The target is a toxin from Clostridia, or possibly one domain of it.

Target sequence: MPYQYVEDFLDECGKLIDARQVDPFTNNPETKATLNILGYNPRVMLQEIKELEPDTLYKGPVPDIDSKYLGNVWIFKKDIQGYVIYIKLKIRIYRHYRELFVMSFHIDRPRKN

Starting minibinder sequence: MNDFIADAIRKGMSLDEARELKSAFYEVVDQLSDAEYNEFVAAGGLQIATMEQMAKARKLLAEIRARR

Predicted starting complex, target first:
């Protein structure tokens, strides 16, 4: 069952998107540039995230050591319009509040090695 | 940037009040037509990292809806 935890994570992402408990972080310059290239607005970006399949998981869960919010980081890579899109997500937890944070939604960068 | 909840709490709003304000804001945004939404986003309407930015965004949202 290699995707049992990723399936639960993605299910929760979908519920949070439907509930409008999302920070799409479209001021991230790389995300903004990618949305412009794809011709996407943030609604379409969120629909792509709702449609993520478990087999697109690239890395995660990993701890987010730079945040005061509880929650792990999950990284996906998905083919969209001939690009590989790097999608980095976290569910922020603050007391009883939960929110999907779209940390990155951008064209993947090559590894320098 | 980005953390309206943290800014609102720092400025004296309760967590529940901040959540409800953000939820109510997005509820209205969800009612925009595609054309209205694209205009709102292009004008920076989703830039709501601070209480001041939220107030500006809500004013812009009201102006767009008033043209209906």
């Amino acid at each position: 069952m290699p995707y049992q935890y990723v399936e639960d994570f993605l299910d929760e992402c979908g519920k949070l998107i439907d509930a409008r408990q999302v920070d799409p972080f479209t001021n991230n310059p790389e995300t903004k540039a990618t949305l412009n290239i794809l011709g996407y607005n943030p609604r379409v970006m969120l629909q792509e995230i709702k449609e993520l399949e478990p087999d697109t998981l690239y890395k995660g869960p990993v701890p987010d050591i730079d945040s005061k919010y509880l929650g792990n980081v999950w990284i996906f890579k998905k083919d969209i319009q001939g690009y590989v899109i790097y999608i980095k997500l976290k569910i922020r937890i603050y007391r009883h509040y939960r929110e999907l944070f779209v940390m990155s939604f951008h064209i993947d960068r090559p590894r320098k090695n | 940037m980005n953390d309206f909840i943290a800014d609102a709490i720092r400025k004296g709003m309760s967590l529940d009040e901040a959540r409800e304000l953000k939820s109510a804001f997005y509820e209205v945004v969800d009612q925009l037509s595609d054309a209205e939404y694209n205009e709102f986003v292009a004008a920076g309407g989703l830039q709501i990292a601070t209480m001041e930015q939220m107030a500006k965004a809500r004013k812009l949202l009201a102006e767009i809806r008033a043209r209906r």

All structures and binding effects described here were predicted by computation, not measured in a laboratory.

## Design 1: Y26E and Y37E

The binder mutations Y26E and Y37E were disfavored by the calculation, so the starting design remained the current lead. In helix 2, Y26 had packed against the target's R20. In helix 3, Y37 had rested on the target's N41, P42 and R43 and hydrogen-bonded to the R43 backbone. The mutant had no reliable pose. Glutamate might seem a natural partner for arginine, but it probably could not replace the broad surface of an aromatic ring.

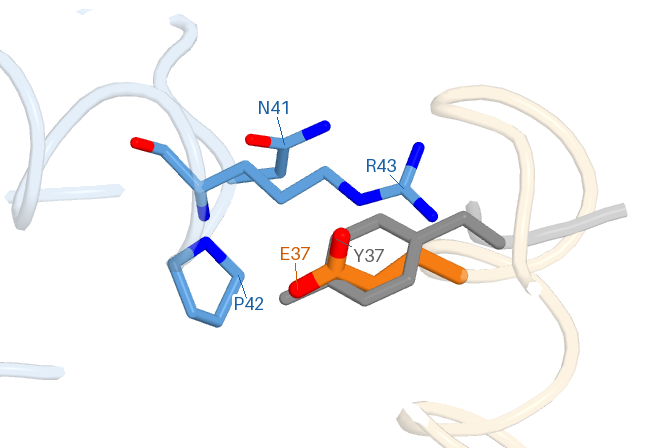
Y37E overlaid on the earlier pose, with the old side chain gray, the new one orange and target N41, P42 and R43 blue. The close-ups each come from a single predicted structure, whose polar contacts are dashed; some don't hold up in repeat predictions, and the text doesn't count them.

## Design 2: M1Q and Q47N

Together, M1Q and Q47N were expected to enhance affinity, and this design became the current lead. M1 had only grazed the target's F25, whereas Q1 packed against target F101. The shorter N47 still touched target N27, though without the hydrogen bond. Elsewhere, binder N2 gained contact with F101 and I5 with target Y94, while L32 lost a backbone hydrogen bond to target R43. A better-seated N-terminus may have outweighed the losses.

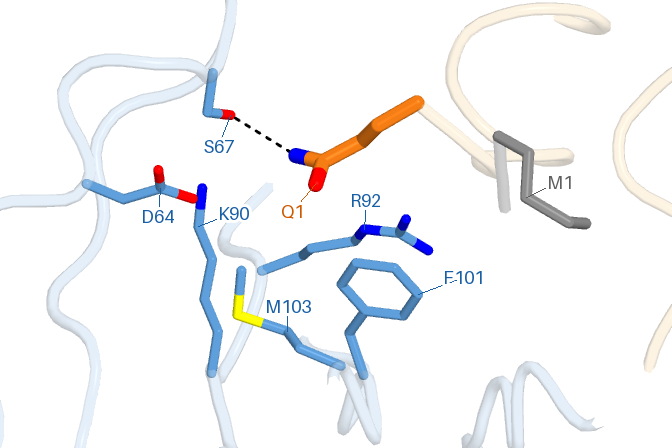
M1Q, with the old binder overlaid on the new pose, near target K90, R92 and F101.

## Design 3: N2P and D3S

The calculation favored N2P with D3S, and both were carried forward. In the N-terminal loop, P2 kept a backbone hydrogen bond to target R92 but gave up N2's packing on F25 and F101. S3 retained the hydrogen bond to target Y94 and lost D3's salt bridge to R92, but it also removed a negative charge close to target E99. That relief, or stiffening of the loop by proline, could explain the gain.

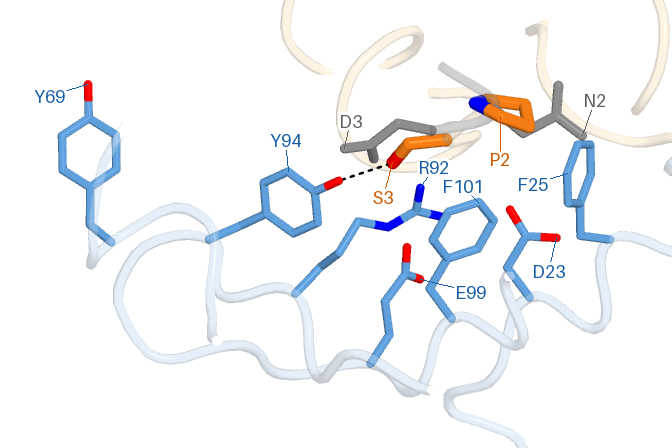
N2P and D3S with target F25, R92, Y94, E99 and F101.

## Design 4: K22R and V41A

K22R combined with V41A was expected to reduce affinity sharply. In helix 2, R22 preserved the lysine's salt bridge to target E99 and added one to D23, but lay close to the positive target R92. In helix 3, A41 lost the valine's contact with target P42. Binder Y26 and D30 also stopped packing on target R20, as did L15 on R95. The added salt bridge apparently could not offset the nearby like charge and lost packing.

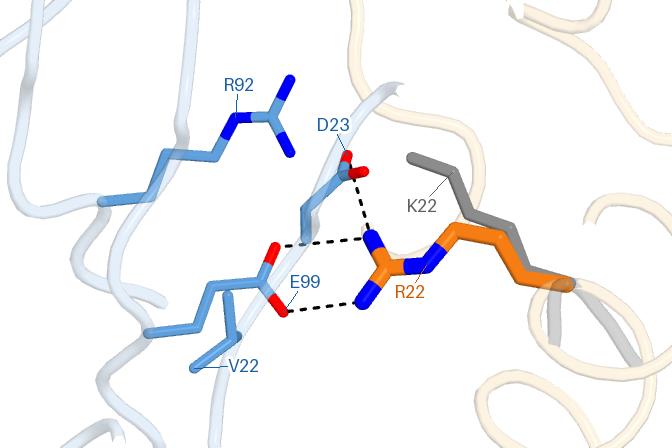
K22R, with the old binder overlaid on the new pose, near target V22, D23, R92 and E99.

## Design 5: I5K and D16Y

Pairing I5K with D16Y was strongly disfavored by the calculation. I5, in helix 1, had packed against the target's Y94 and Y97, while D16, in helix 2, had no stable partner in the current lead. No dependable pose emerged. Placing a charge where a hydrophobic side chain had met aromatic rings was the likelier cause, though D16Y may have contributed.

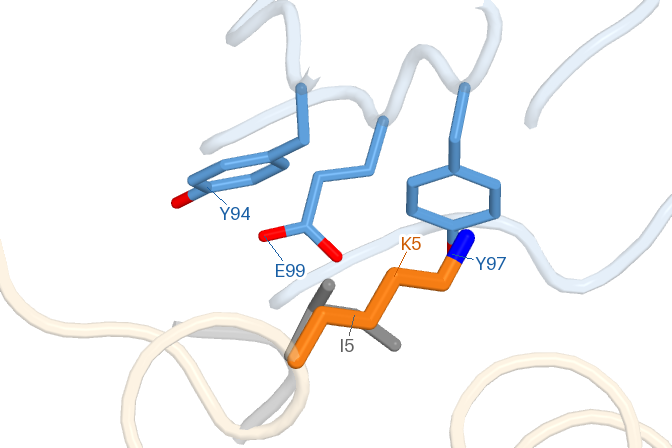
I5K overlaid on the earlier pose, beside target Y94, Y97 and E99.

## Design 6: S3E and I5M

With S3E and I5M, a large drop in affinity was expected. E3 kept the hydrogen bond to target Y94, packed on Y69, R92 and Y94, and formed a salt bridge with R92, yet it put negative charge back near E99. M5 touched target Y97 but no longer Y94, and binder P2 lost its backbone bond to R92. As in design 3, the version without an acid at position 3 fared better, although neither comparison isolated that change.

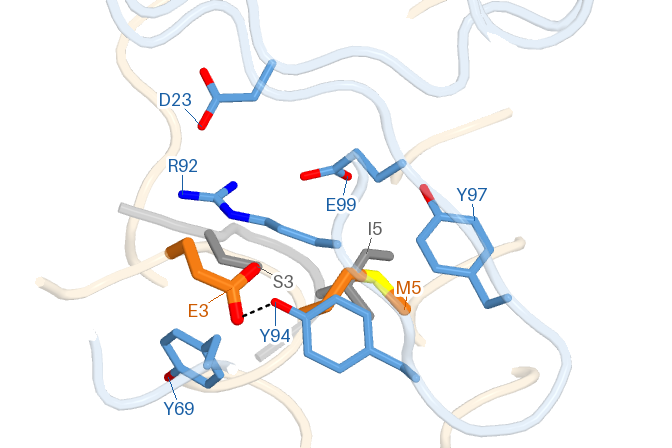
S3E and I5M among target Y69, R92, Y94, Y97 and E99.

## Design 7: Y26G and D30S

The calculation heavily disfavored Y26G with D30S. Both helix 2 residues had packed against the target's R20, and D30 had also formed a salt bridge with it. Without the ring and the charge, the binder could not be placed reliably. Glycine may also have weakened the helix itself.

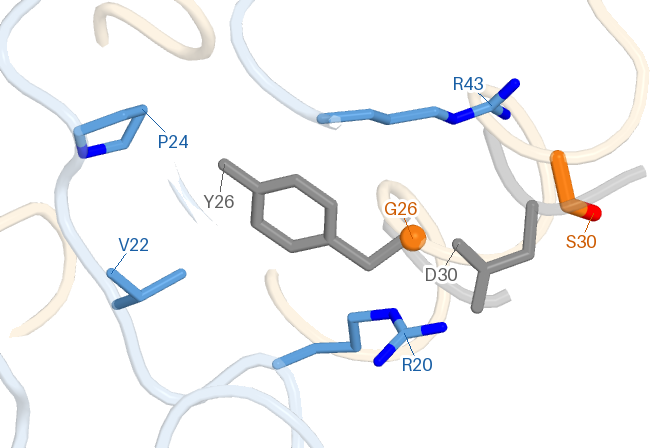
D30S and Y26G overlaid on the earlier pose, near target R20, V22, P24 and R43.

## Design 8: N38K

On its own, N38K was expected to reduce affinity greatly. N38, in helix 3, had hydrogen-bonded to the target's N41, and the mutant's pose was uncertain. A short amide can both donate and accept hydrogen bonds. Lysine only donates, and its length and positive charge probably fitted poorly here.

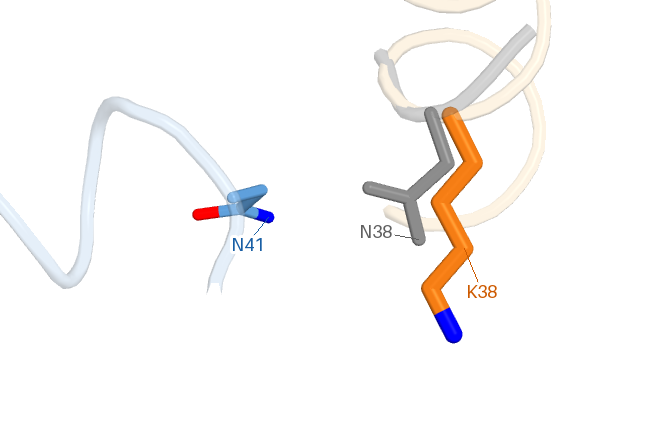
N38K overlaid on the earlier pose, next to target N41.

## Design 9: P2N and D34K

P2N and D34K were, as a pair, strongly disfavored by the calculation. The backbone of P2 had bonded to target R92, and D34, in helix 3, had formed a salt bridge with target R43. No convincing pose remained. Since N2 had made the same backbone bond in an earlier lead, suspicion fell more on K34, which could have turned attraction to R43 into repulsion.

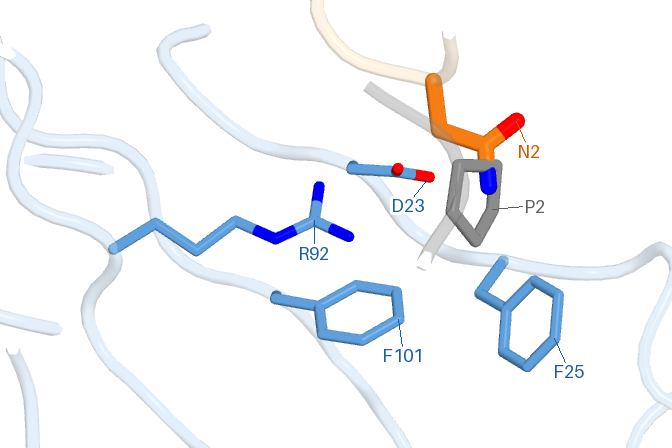
P2N with target D23, F25, R92 and F101.

## Design 10: D34N and Y37K

A steep loss of affinity was expected from D34N with Y37K, and the pose was again unresolved. D34N removed the charge that had paired with target R43. Y37K removed the ring that had covered target N41, P42 and R43, along with the tyrosine's hydrogen bond. Helix 3 thus became more positive beside an arginine, a plausible added penalty.

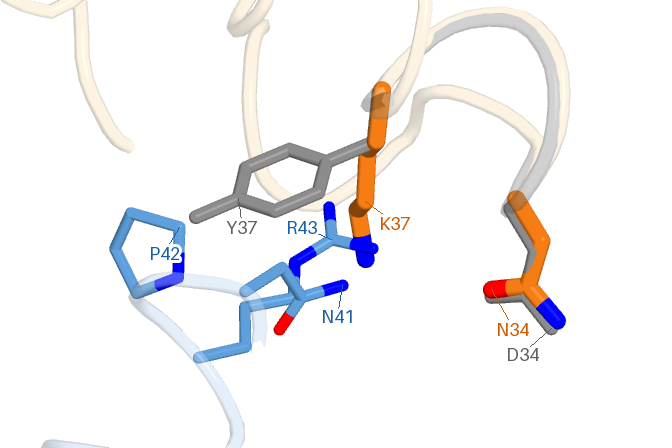
Y37K and D34N overlaid on the earlier pose, facing target N41, P42 and R43.

## Design 11: N38R and N47F

The combination of N38R and N47F was disfavored by a wide margin in the calculation. R38 found no lasting partner in place of the hydrogen bond to target N41. F47, in the loop after helix 3, packed on target N27 but could not make the hydrogen bond that N47 formed in the current lead. Binder D34 also lost its salt bridge to R43. This polar patch seemed to prefer small amides.

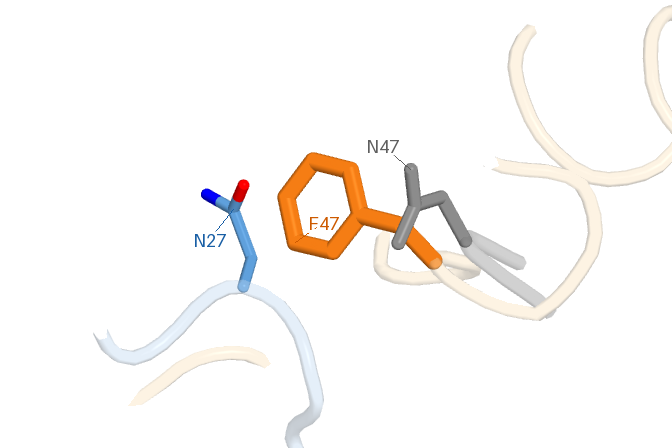
N47F beside target N27.

## Design 12: L15E and D30Y

Introducing L15E and D30Y was expected to reduce affinity substantially. L15, in helix 2, had packed on the target's R95 and Y97, and D30 had paired with R20. The mutant gave no trustworthy pose. Either putting charge into a packing contact or taking it out of a salt bridge could have been responsible.

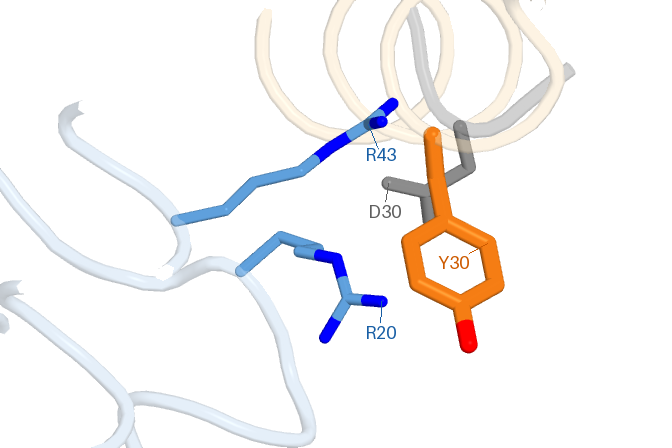
D30Y overlaid on the earlier pose, near target R20 and R43.

## Design 13: D30M

The single mutation D30M was strongly disfavored by the calculation. Methionine could in principle pack along the target's R20, but it could not keep the aspartate's salt bridge, and no well-defined pose was found. With the serine and tyrosine variants, this suggested that position 30 needed its negative charge.

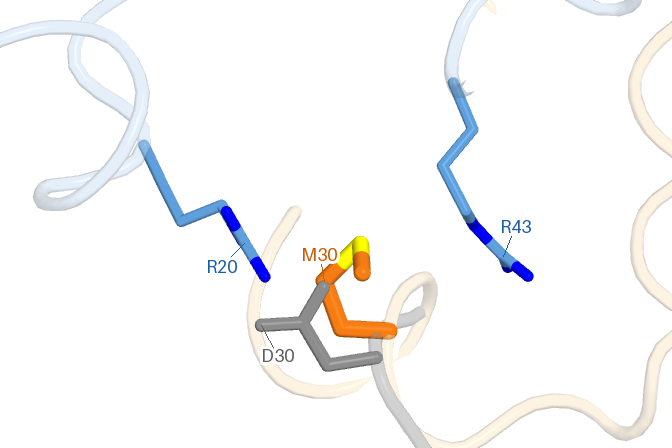
D30M with target R20 and R43.

## Design 14: I9V

I9V was expected to enhance affinity, making this design the current lead. In helix 1, I9 had held no persistent contact in the preceding lead, whereas V9 packed against target Y94. Binder Q1 gained a hydrogen bond to target D23 and packing on D23 and F25, while P2 lost its backbone bond to R92. Trimming a methyl group may have let this end of the binder settle more snugly.

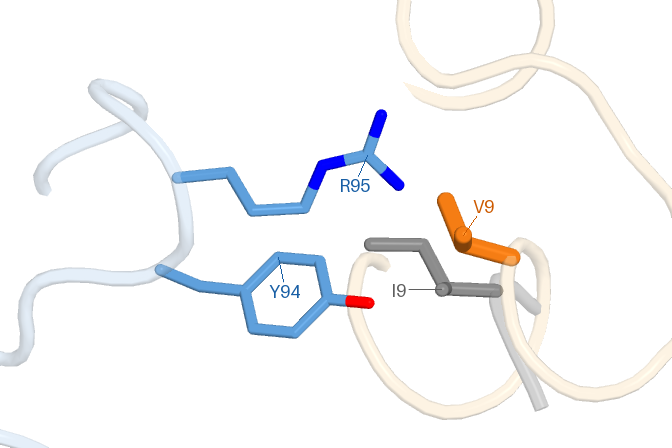
I9V next to target Y94 and R95.

## Design 15: Y26E and N38H

Y26E, this time with N38H, was expected to reduce affinity markedly. The mutations removed the ring lying against target R20 and the amide bonded to target N41, and the pose became unreliable. Although histidine can form hydrogen bonds, its shape may not have suited N41. The two effects could not be separated.

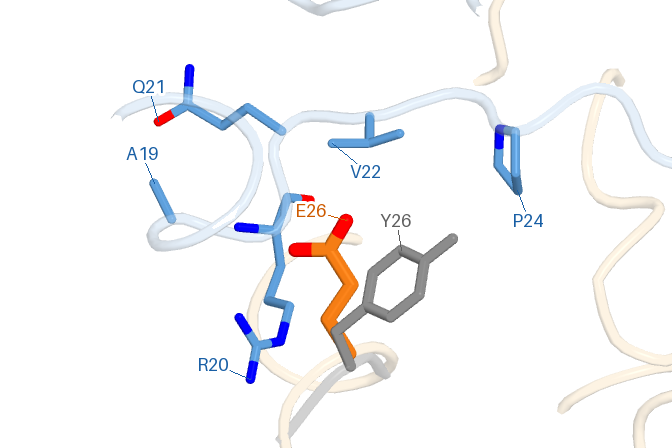
Y26E overlaid on the earlier pose, near target R20, Q21, V22 and P24.

## Design 16: R10E and R19K

R10E with R19K was favored by the calculation, and both joined the current lead. In helix 1, R10 had brushed target Y69, and E10 only skimmed K68 and Y94. In helix 2, K19 packed on target Y97 as R19 had. These contacts did not explain the gain, though an acid near K68 might have helped electrostatically.

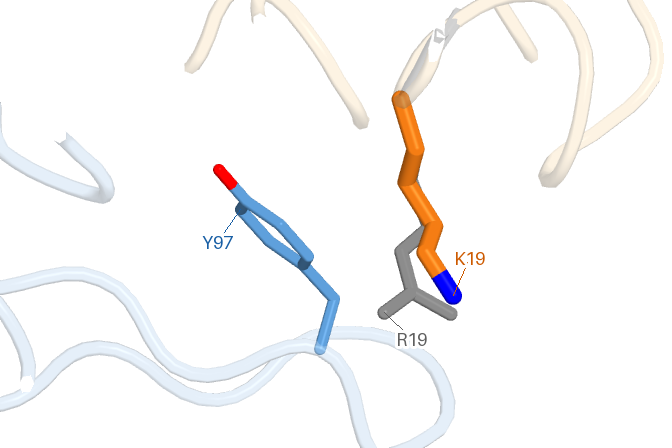
R19K beside target Y97.

## Design 17: Q1M and S3D

Restoring two starting residues through Q1M and S3D was expected to reduce affinity severely. Q1 had packed on target D23, F25 and F101, hydrogen-bonded to D23 and bonded through its backbone to R92. S3 had packed on target Y69 and made a backbone hydrogen bond with it. The mutant had no credible pose, perhaps because methionine lacked the polar tip for D23 and aspartate returned charge near E99.

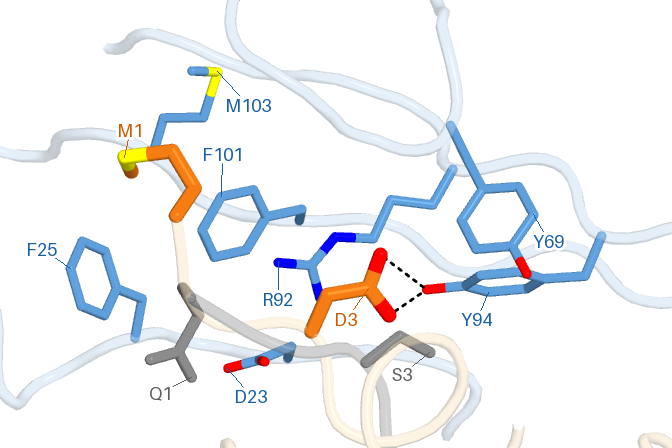
Q1M and S3D with target D23, F25, Y69, R92 and F101.

## Design 18: A49S and Q53N

A49S and Q53N left the expected affinity about the same, and the current lead was kept. Neither position 49, in a loop, nor position 53, in helix 4, engaged the target consistently before or after mutation.

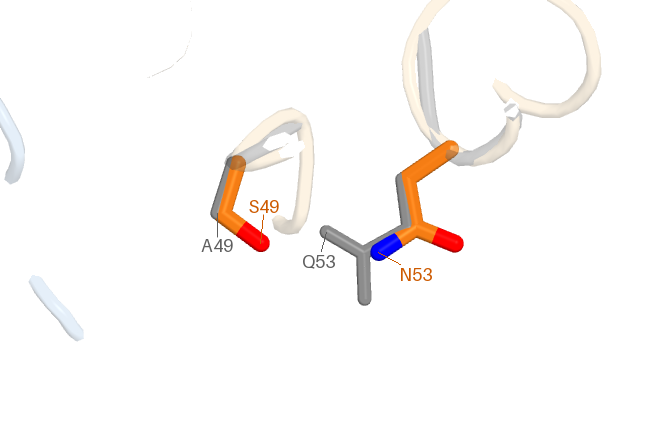
A49S and Q53N, with no target residue close enough to be drawn.

## What the target wants from a binder

Design 16 was the best overall, carrying M1Q, N2P, D3S, I9V, R10E, R19K and Q47N. The calculation favored it greatly over the start and gave it a confident interface.

Final sequence: QPSFIADAVEKGMSLDEAKELKSAFYEVVDQLSDAEYNEFVAAGGLNIATMEQMAKARKLLAEIRARR

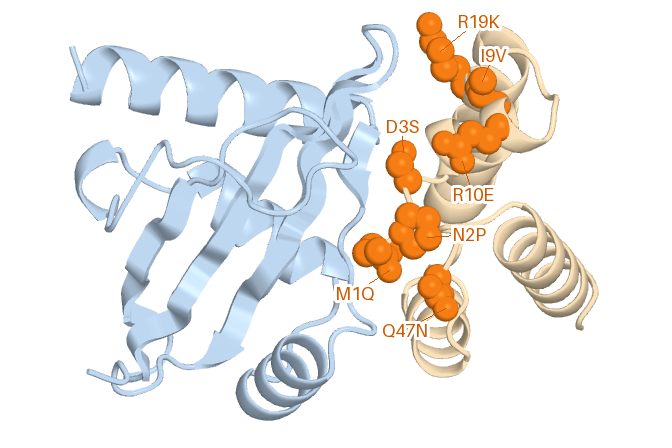
The final complex, with the target pale blue, the binder pale orange and side chains that differ from the start as orange spheres.

Around the target's strands, the predictions favored a polar Q1 reaching D23, F25 and F101, and a small, neutral S3 by Y69. Compact hydrophobic residues (I5, A6 and V9) covered the target tyrosines Y69, Y94 and Y97. Binder K19 also lay against Y97, and K22 paired with target E99.

At the target's R20, they favored an aromatic Y26 and an acidic D30. At target N41, P42 and R43, they favored the ring of Y37, a backbone hydrogen bond from V29, hydrophobic V41 and L46 on P42, and a short amide at position 38. Another amide, N47, suited target N27.

The predictions argued most directly against losing the charge of D30 or placing lysine at position 38, since each was tested alone. Paired mutations also cautioned against replacing either interface tyrosine, charging hydrophobic contacts, and putting acids near target E99 or positive charges near R43 and R92.